User: How does this starting minibinder sit on its target, a PadR N-terminal domain-containing transcription regulator from Pseudomonadota?

Target: MSRAARKGGMHLAAFSLLLLAERGRHGLALHEGVNALLHESLQIDAGNLYRVLRDMEERGVVTSEWDTQGAGPARRVYAITPAGRKELAAWREDILARRQAFEVFLARYEDLEEPSS

Starting design: MSATERILSRLFEEFIDRYGEDDPDLAYDVYAEVYDEAERNPDLSDEDSLVAAFERVYRRLRRR

Predicted starting complex, target first:
Amino acid sequence: MSRAARKGGMHLAAFSLLLLAERGRHGLALHEGVNALLHESLQIDAGNLYRVLRDMEERGVVTSEWDTQGAGPARRVYAITPAGRKELAAWREDILARRQAFEVFLARYEDLEEPSS
Amino acid sequence: MSATERILSRLFEEFIDRYGEDDPDLAYDVYAEVYDEAERNPDLSDEDSLVAAFERVYRRLRRR
Repeated sequence: MSRAARKGGMHLAAFSLLLLAERGRHGLALHEGVNALLHESLQIDAGNLYRVLRDMEERGVVTSEWDTQGAGPARRVYAITPAGRKELAAWREDILARRQAFEVFLARYEDLEEPSS
Repeated sequence: MSATERILSRLFEEFIDRYGEDDPDLAYDVYAEVYDEAERNPDLSDEDSLVAAFERVYRRLRRR
């Protein structure tokens, strides 16, 4: 299965785990929450998120349960696990490294706007 | 299945527009179950069958 950089592909797990570390969430709330963190050109569809959630649940990184306490019908709630918190910490380190690389890229790009670079 | 996934994505958005005031979180759960069902059943691949699956799953989950 391709690990290629789909919009938010490698980082969907990171953003999902970040939001779930704050609190458990219903699937739509998680989908909308992830998209709220991403630029409008990087929005993800429900299928992309669902495949990531299924993978994370299979690996024990998240769990899901039917929540019957709210008004209306029961809804599936996703929650982070201790293994998920460890993976989130690893994602933090990955994102820090990538941010540094992106900052270098942009600094070098800004030098290109002048002929003297 | 790219064609089936395109239909499912569109139906998800239409479902949110149609039922979002009642229970928007239910829409995602309906999508998730139809997605899994379509992966297991290749006959569930045209628009009419997927619409029927959305409505059937919606009625079932809403009773929970």

Advisor: All structures and binding effects described here are computed, not measured. The binder's second helix makes most of the contacts. Its Tyr28 nestles among target Gly27, Leu28, Ala46, Leu49, Tyr50 and Leu53, while Ala32, Tyr35 and Asp36 meet target Tyr50. Acidic binder residues pair with target Arg51, Arg54 and Arg75. The first helix reaches target Leu28 and Ala46, and the third reaches target Trp66.

User: With that as the baseline, what does Y28E do?

Advisor: It is predicted to weaken binding. A short, charged side chain replaces a ring in largely nonpolar surroundings. The variant cannot be placed reliably, so its contacts are unknown.

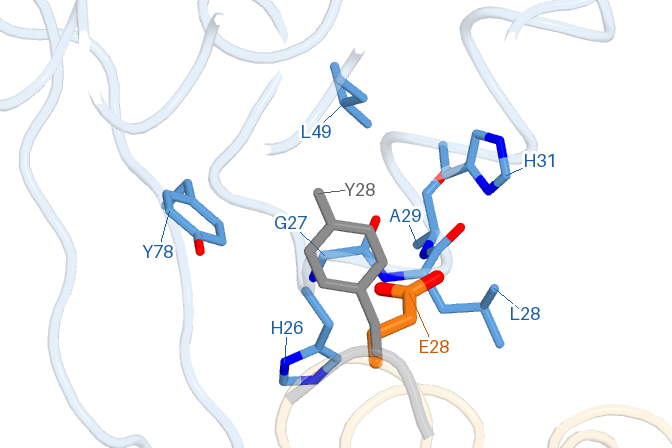
Y28E overlaid on the earlier pose, old side chain gray and new orange, with target residues including Gly27, Leu28 and Leu49 in blue. In every panel, a dashed line is a polar contact in that particular model; only those that persist from model to model count as bonds in the text.

User: What about M1E/Y31F?

Advisor: This variant is predicted to bind more tightly and becomes the baseline. Binder Phe31 still rests on target Ala46 and Gly47, without tyrosine's hydrogen bond to the Gly47 backbone. Binder Met1 has no stable contact, whereas Glu1 sits near the like-charged target Asp45. These contacts do not explain the gain, and neither substitution can be credited alone.

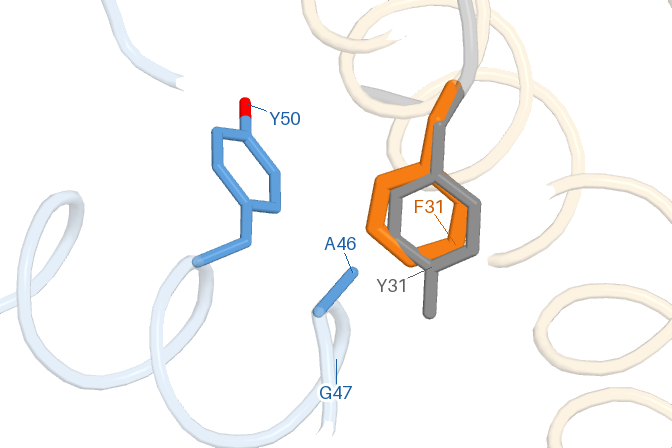
Y31F beside target Ala46, Gly47 and Tyr50.

User: And Y28E on this baseline?

Advisor: It is predicted to bind far more weakly. The ring lying against target Gly27, Leu28 and Tyr50 is gone, and no dependable pose emerges. Glutamate probably cannot fill that space and is costly to bury.

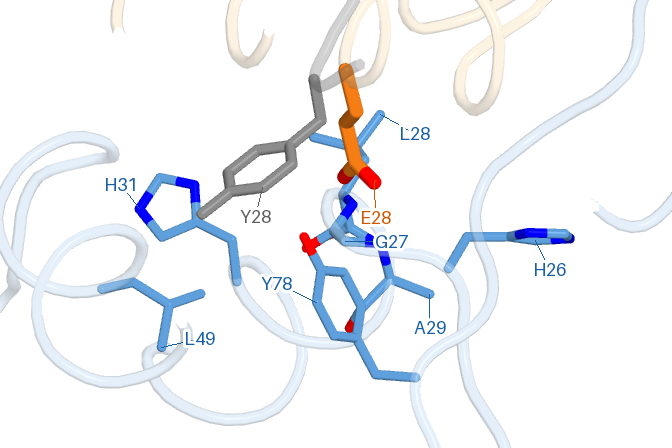
Y28E overlaid on the earlier pose, near target Gly27, Leu28 and Leu49.

User: How does S9N fare?

Advisor: It is computed to be favorable and is kept. On the binder's first helix, serine only grazes target Asp45. The longer asparagine lies against it and hydrogen-bonds to both it and the target Gly47 backbone. Binder Tyr28 also gains a hydrogen bond to the target Ala46 backbone. Either change may contribute.

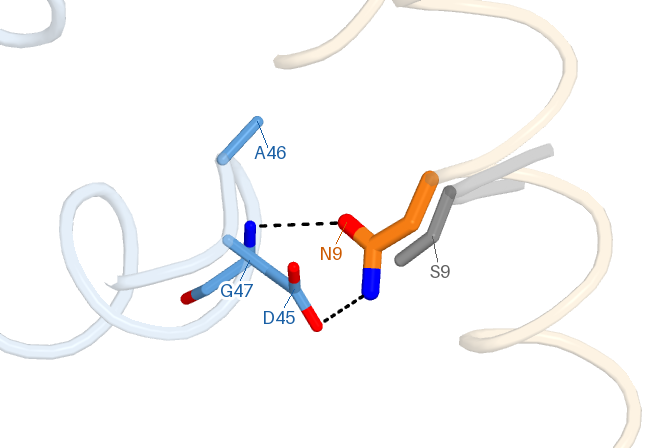
S9N beside target Asp45, Ala46 and Gly47.

User: What happens with N9L/Y28S?

Advisor: The pair is predicted to weaken binding greatly, leaving the pose uncertain. Leucine cannot form asparagine's side-chain hydrogen bonds, and serine lacks tyrosine's broad packing surface, but their effects cannot be separated.

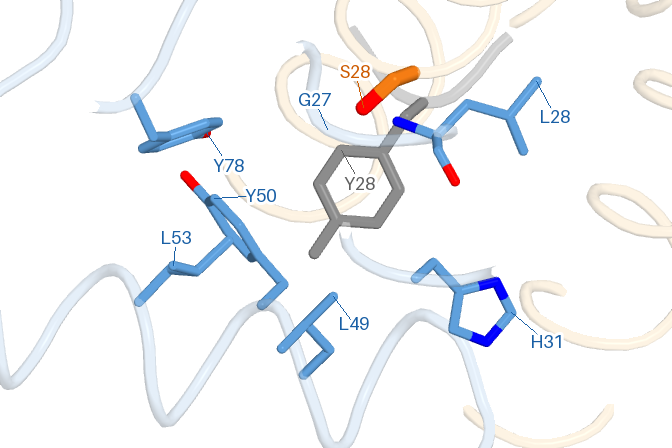
Y28S overlaid on the earlier pose, near target Leu28, Tyr50 and Leu53.

User: And F31N?

Advisor: It is computed to be strongly unfavorable, with no reliable placement. Phenylalanine covers target Ala46 and Gly47, a patch that a small polar amide probably covers poorly.

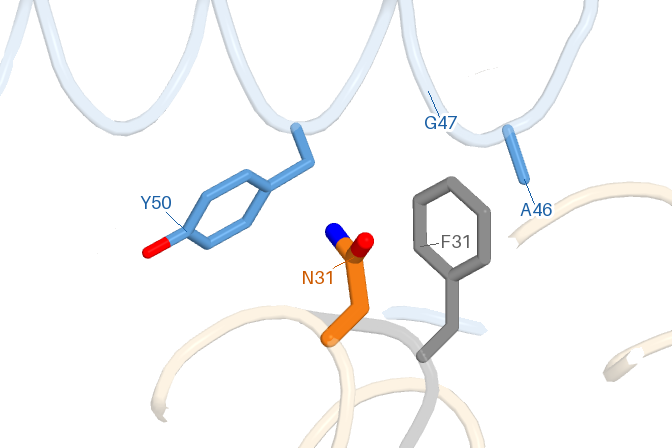
F31N beside target Ala46, Gly47 and Tyr50.

User: What does D29A do?

Advisor: This variant is predicted to bind much more weakly. Alanine still touches target Trp66 but loses aspartate's packing and backbone hydrogen bond with target Arg76. Neighboring binder Tyr28 also loses contact with target Ala46 and Leu49, suggesting that the aspartate helps seat the second helix.

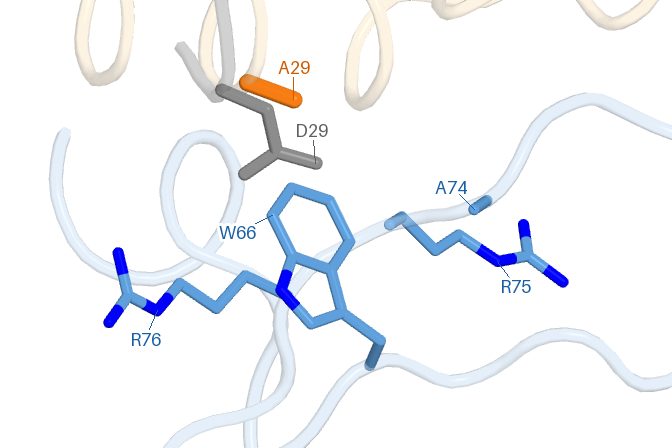
D29A beside target Trp66 and Arg76.

User: How about R62K?

Advisor: Predicted binding is about the same, so the baseline stands. Either side chain, on the binder's third helix, merely brushes target Pro73, and the charge is conserved.

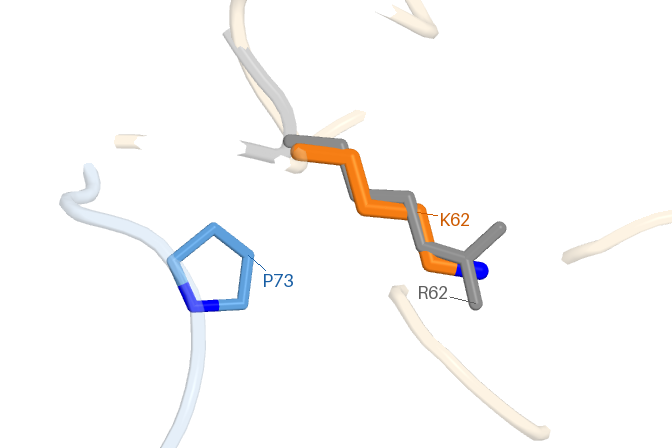
R62K beside target Pro73.

User: And L26A?

Advisor: It is computed to be roughly neutral and is not kept. This second-helix position loses contact with target Pro73, and binder Tyr28 loses its hydrogen bond to target Ala46. Both appear dispensable.

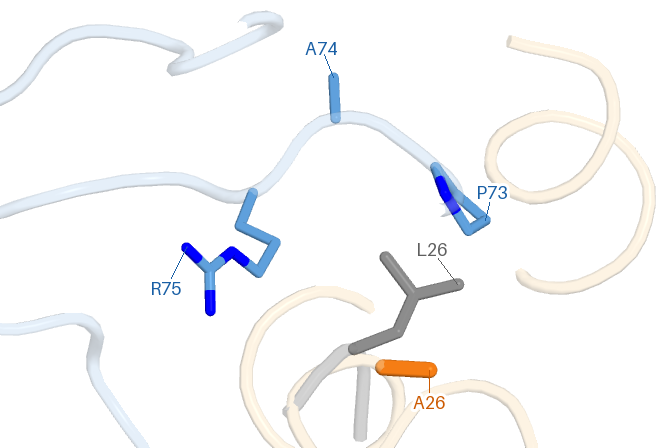
L26A beside target Pro73, Ala74 and Arg75.

User: What comes of Y28I?

Advisor: It is predicted to weaken binding sharply, and no trustworthy pose results. Isoleucine is nonpolar, but lacks tyrosine's flat ring and cannot replace its hydrogen bonds to the target backbone at Ala46 and Tyr50. Hydrophobicity alone seems insufficient.

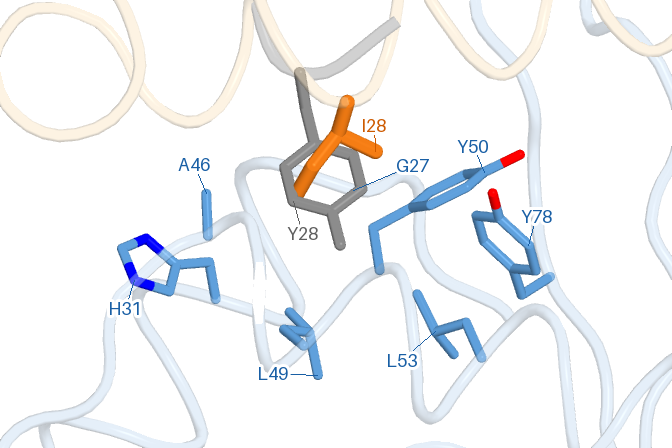
Y28I overlaid on the earlier pose, near target Ala46, Leu49 and Tyr50.

User: What about D23N?

Advisor: It is predicted to strengthen binding and joins the baseline. This binder loop residue stays against target Pro73 but gives up its salt bridge to target Arg75, so the contacts do not explain the gain. Reduced repulsion among nearby binder acids is one possibility.

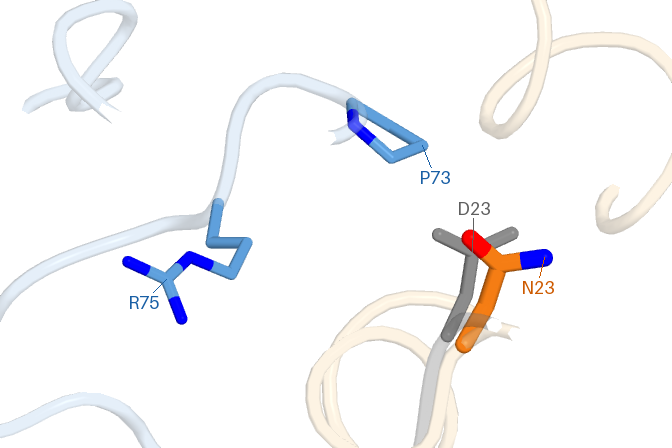
D23N beside target Pro73 and Arg75.

User: And F31H?

Advisor: This substitution is computed to be highly unfavorable. Histidine touches target Ala46 but no longer Gly47, and binder Tyr28 loses its hydrogen bond to target Ala46. As with asparagine, a smaller, more polar side chain seems to suit this patch poorly.

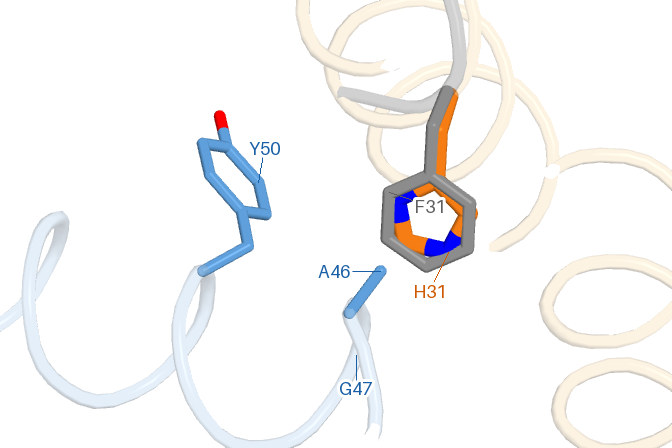
F31H beside target Ala46, Gly47 and Tyr50.

User: What does the reversal N9S do?

Advisor: Predicted binding hardly changes, and asparagine stays. Serine loses the hydrogen bonds to target Asp45 and Gly47, keeping only a glancing contact with Asp45. Given the earlier S9N result, asparagine's advantage is uncertain or depends on the surrounding sequence.

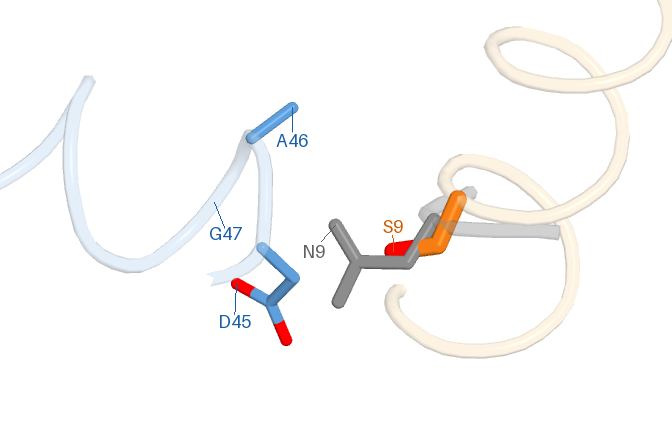
N9S beside target Asp45, Ala46 and Gly47.

User: How does A32M fare?

Advisor: The variant is predicted to bind more tightly and becomes the baseline. From the second helix, alanine reaches only target Tyr50, while methionine extends to Leu53 too, plausibly filling nonpolar space. Other contacts shift: binder Pro24 meets target Leu28, binder Tyr28 hydrogen-bonds to target His31 instead of Ala46, and binder Phe12 leaves that histidine.

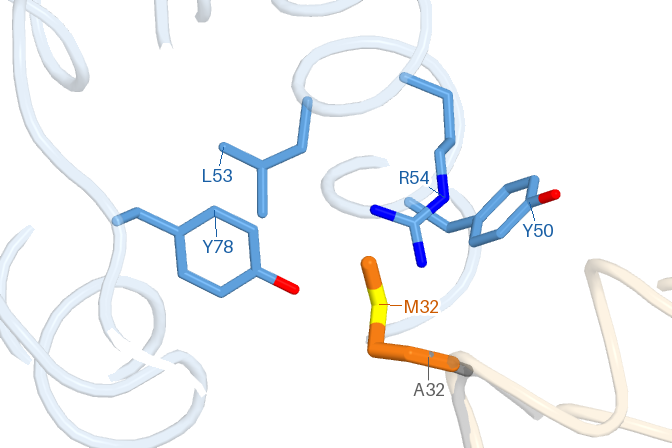
A32M beside target Tyr50, Leu53 and Arg54.

User: And E39S?

Advisor: It is predicted to weaken binding substantially. Glutamate, on the second helix, leans on target Tyr50, whereas serine hydrogen-bonds to it, and binder Tyr35 gains a hydrogen bond to target Arg51. These contacts leave the loss unexplained, though removing negative charge near target Arg54 may matter.

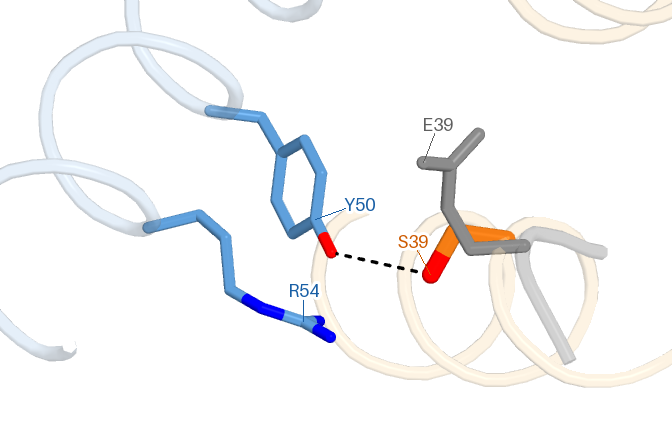
E39S beside target Tyr50 and Arg54.

User: What about N9R?

Advisor: It is computed to be strongly unfavorable. Arginine forms a salt bridge with target Asp45 but loses asparagine's hydrogen bond to the target Gly47 backbone. Serine also lacks that bond and is tolerated, so arginine's bulk or charge is the likelier cause.

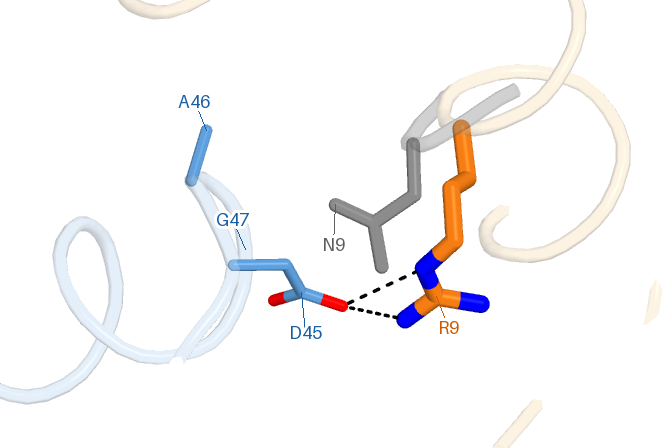
N9R beside target Asp45, Ala46 and Gly47.

User: And Y28R?

Advisor: This variant is predicted to bind far more weakly and has no well-defined pose. Tyrosine fits against target Gly27, Leu28 and Ala46 and hydrogen-bonds to target His31. Arginine has length, but a flexible, charged chain is apparently no substitute for the ring.

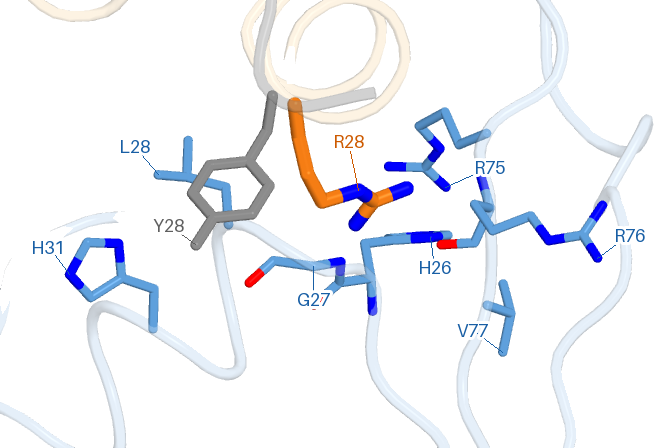
Y28R overlaid on the earlier pose, near target Gly27, Leu28 and His31.

User: What does E5Q/F31M do?

Advisor: The pair is predicted to weaken binding greatly. On the binder's first helix, Gln5 trades a salt bridge with target Arg51 for a hydrogen bond. Binder Met31 retains target Ala46, but both substituted positions lose target Gly47, as does binder Asn9. Either substitution, or both, could be responsible.

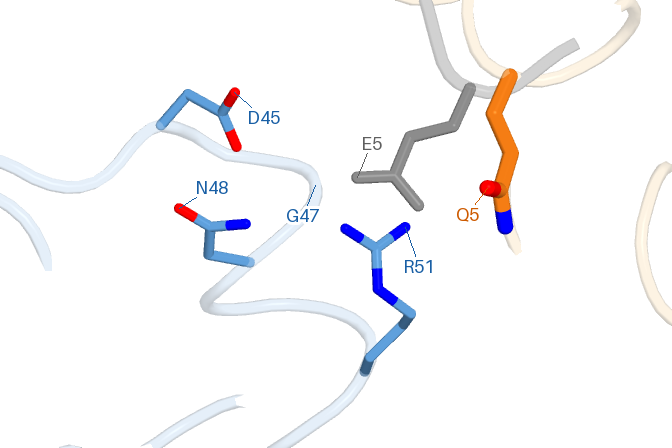
E5Q beside target Asp45, Gly47 and Arg51.

User: Which design is best overall?

Advisor: The one carrying M1E/S9N/D23N/Y31F/A32M, which is predicted to bind far more tightly than the start, with a confidently modelled interface.

Final design: ESATERILNRLFEEFIDRYGEDNPDLAYDVFMEVYDEAERNPDLSDEDSLVAAFERVYRRLRRR

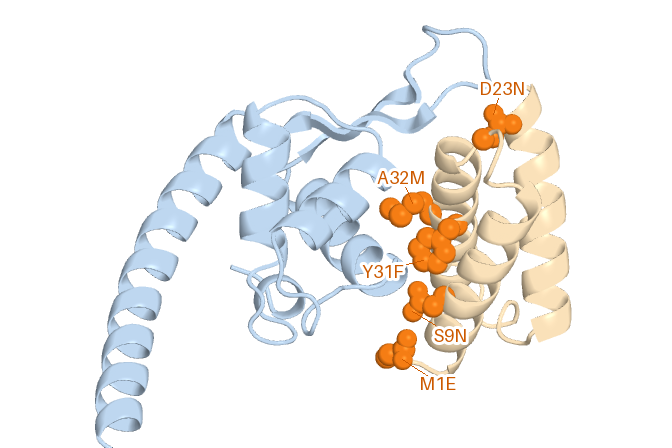
The final complex, target pale blue and binder pale orange, with side chains that differ from the start as orange spheres.

User: What does this target want from a binder?

Advisor: The predictions favor a second helix with a largely nonpolar center: Tyr28 against target Gly27, Leu28 and His31, Phe31 over target Ala46 and Gly47, and Met32 reaching target Tyr50 and Leu53. Around it they favor binder Asp29, bonded to the target Arg76 backbone, and binder Glu39 beside target Tyr50. Binder Glu5, Asp25 and Asp36 pair with target arginines, though none is tested alone.

Binder position 9 suits a small, neutral polar side chain, and position 23 favors asparagine over aspartate, while 26 and 62 tolerate the substitutions tried. The predictions argue against replacing the ring at 28, putting smaller polar residues at 31, trimming the acids at 29 and 39, or placing arginine at 9. An extra salt bridge does not by itself mean tighter predicted binding.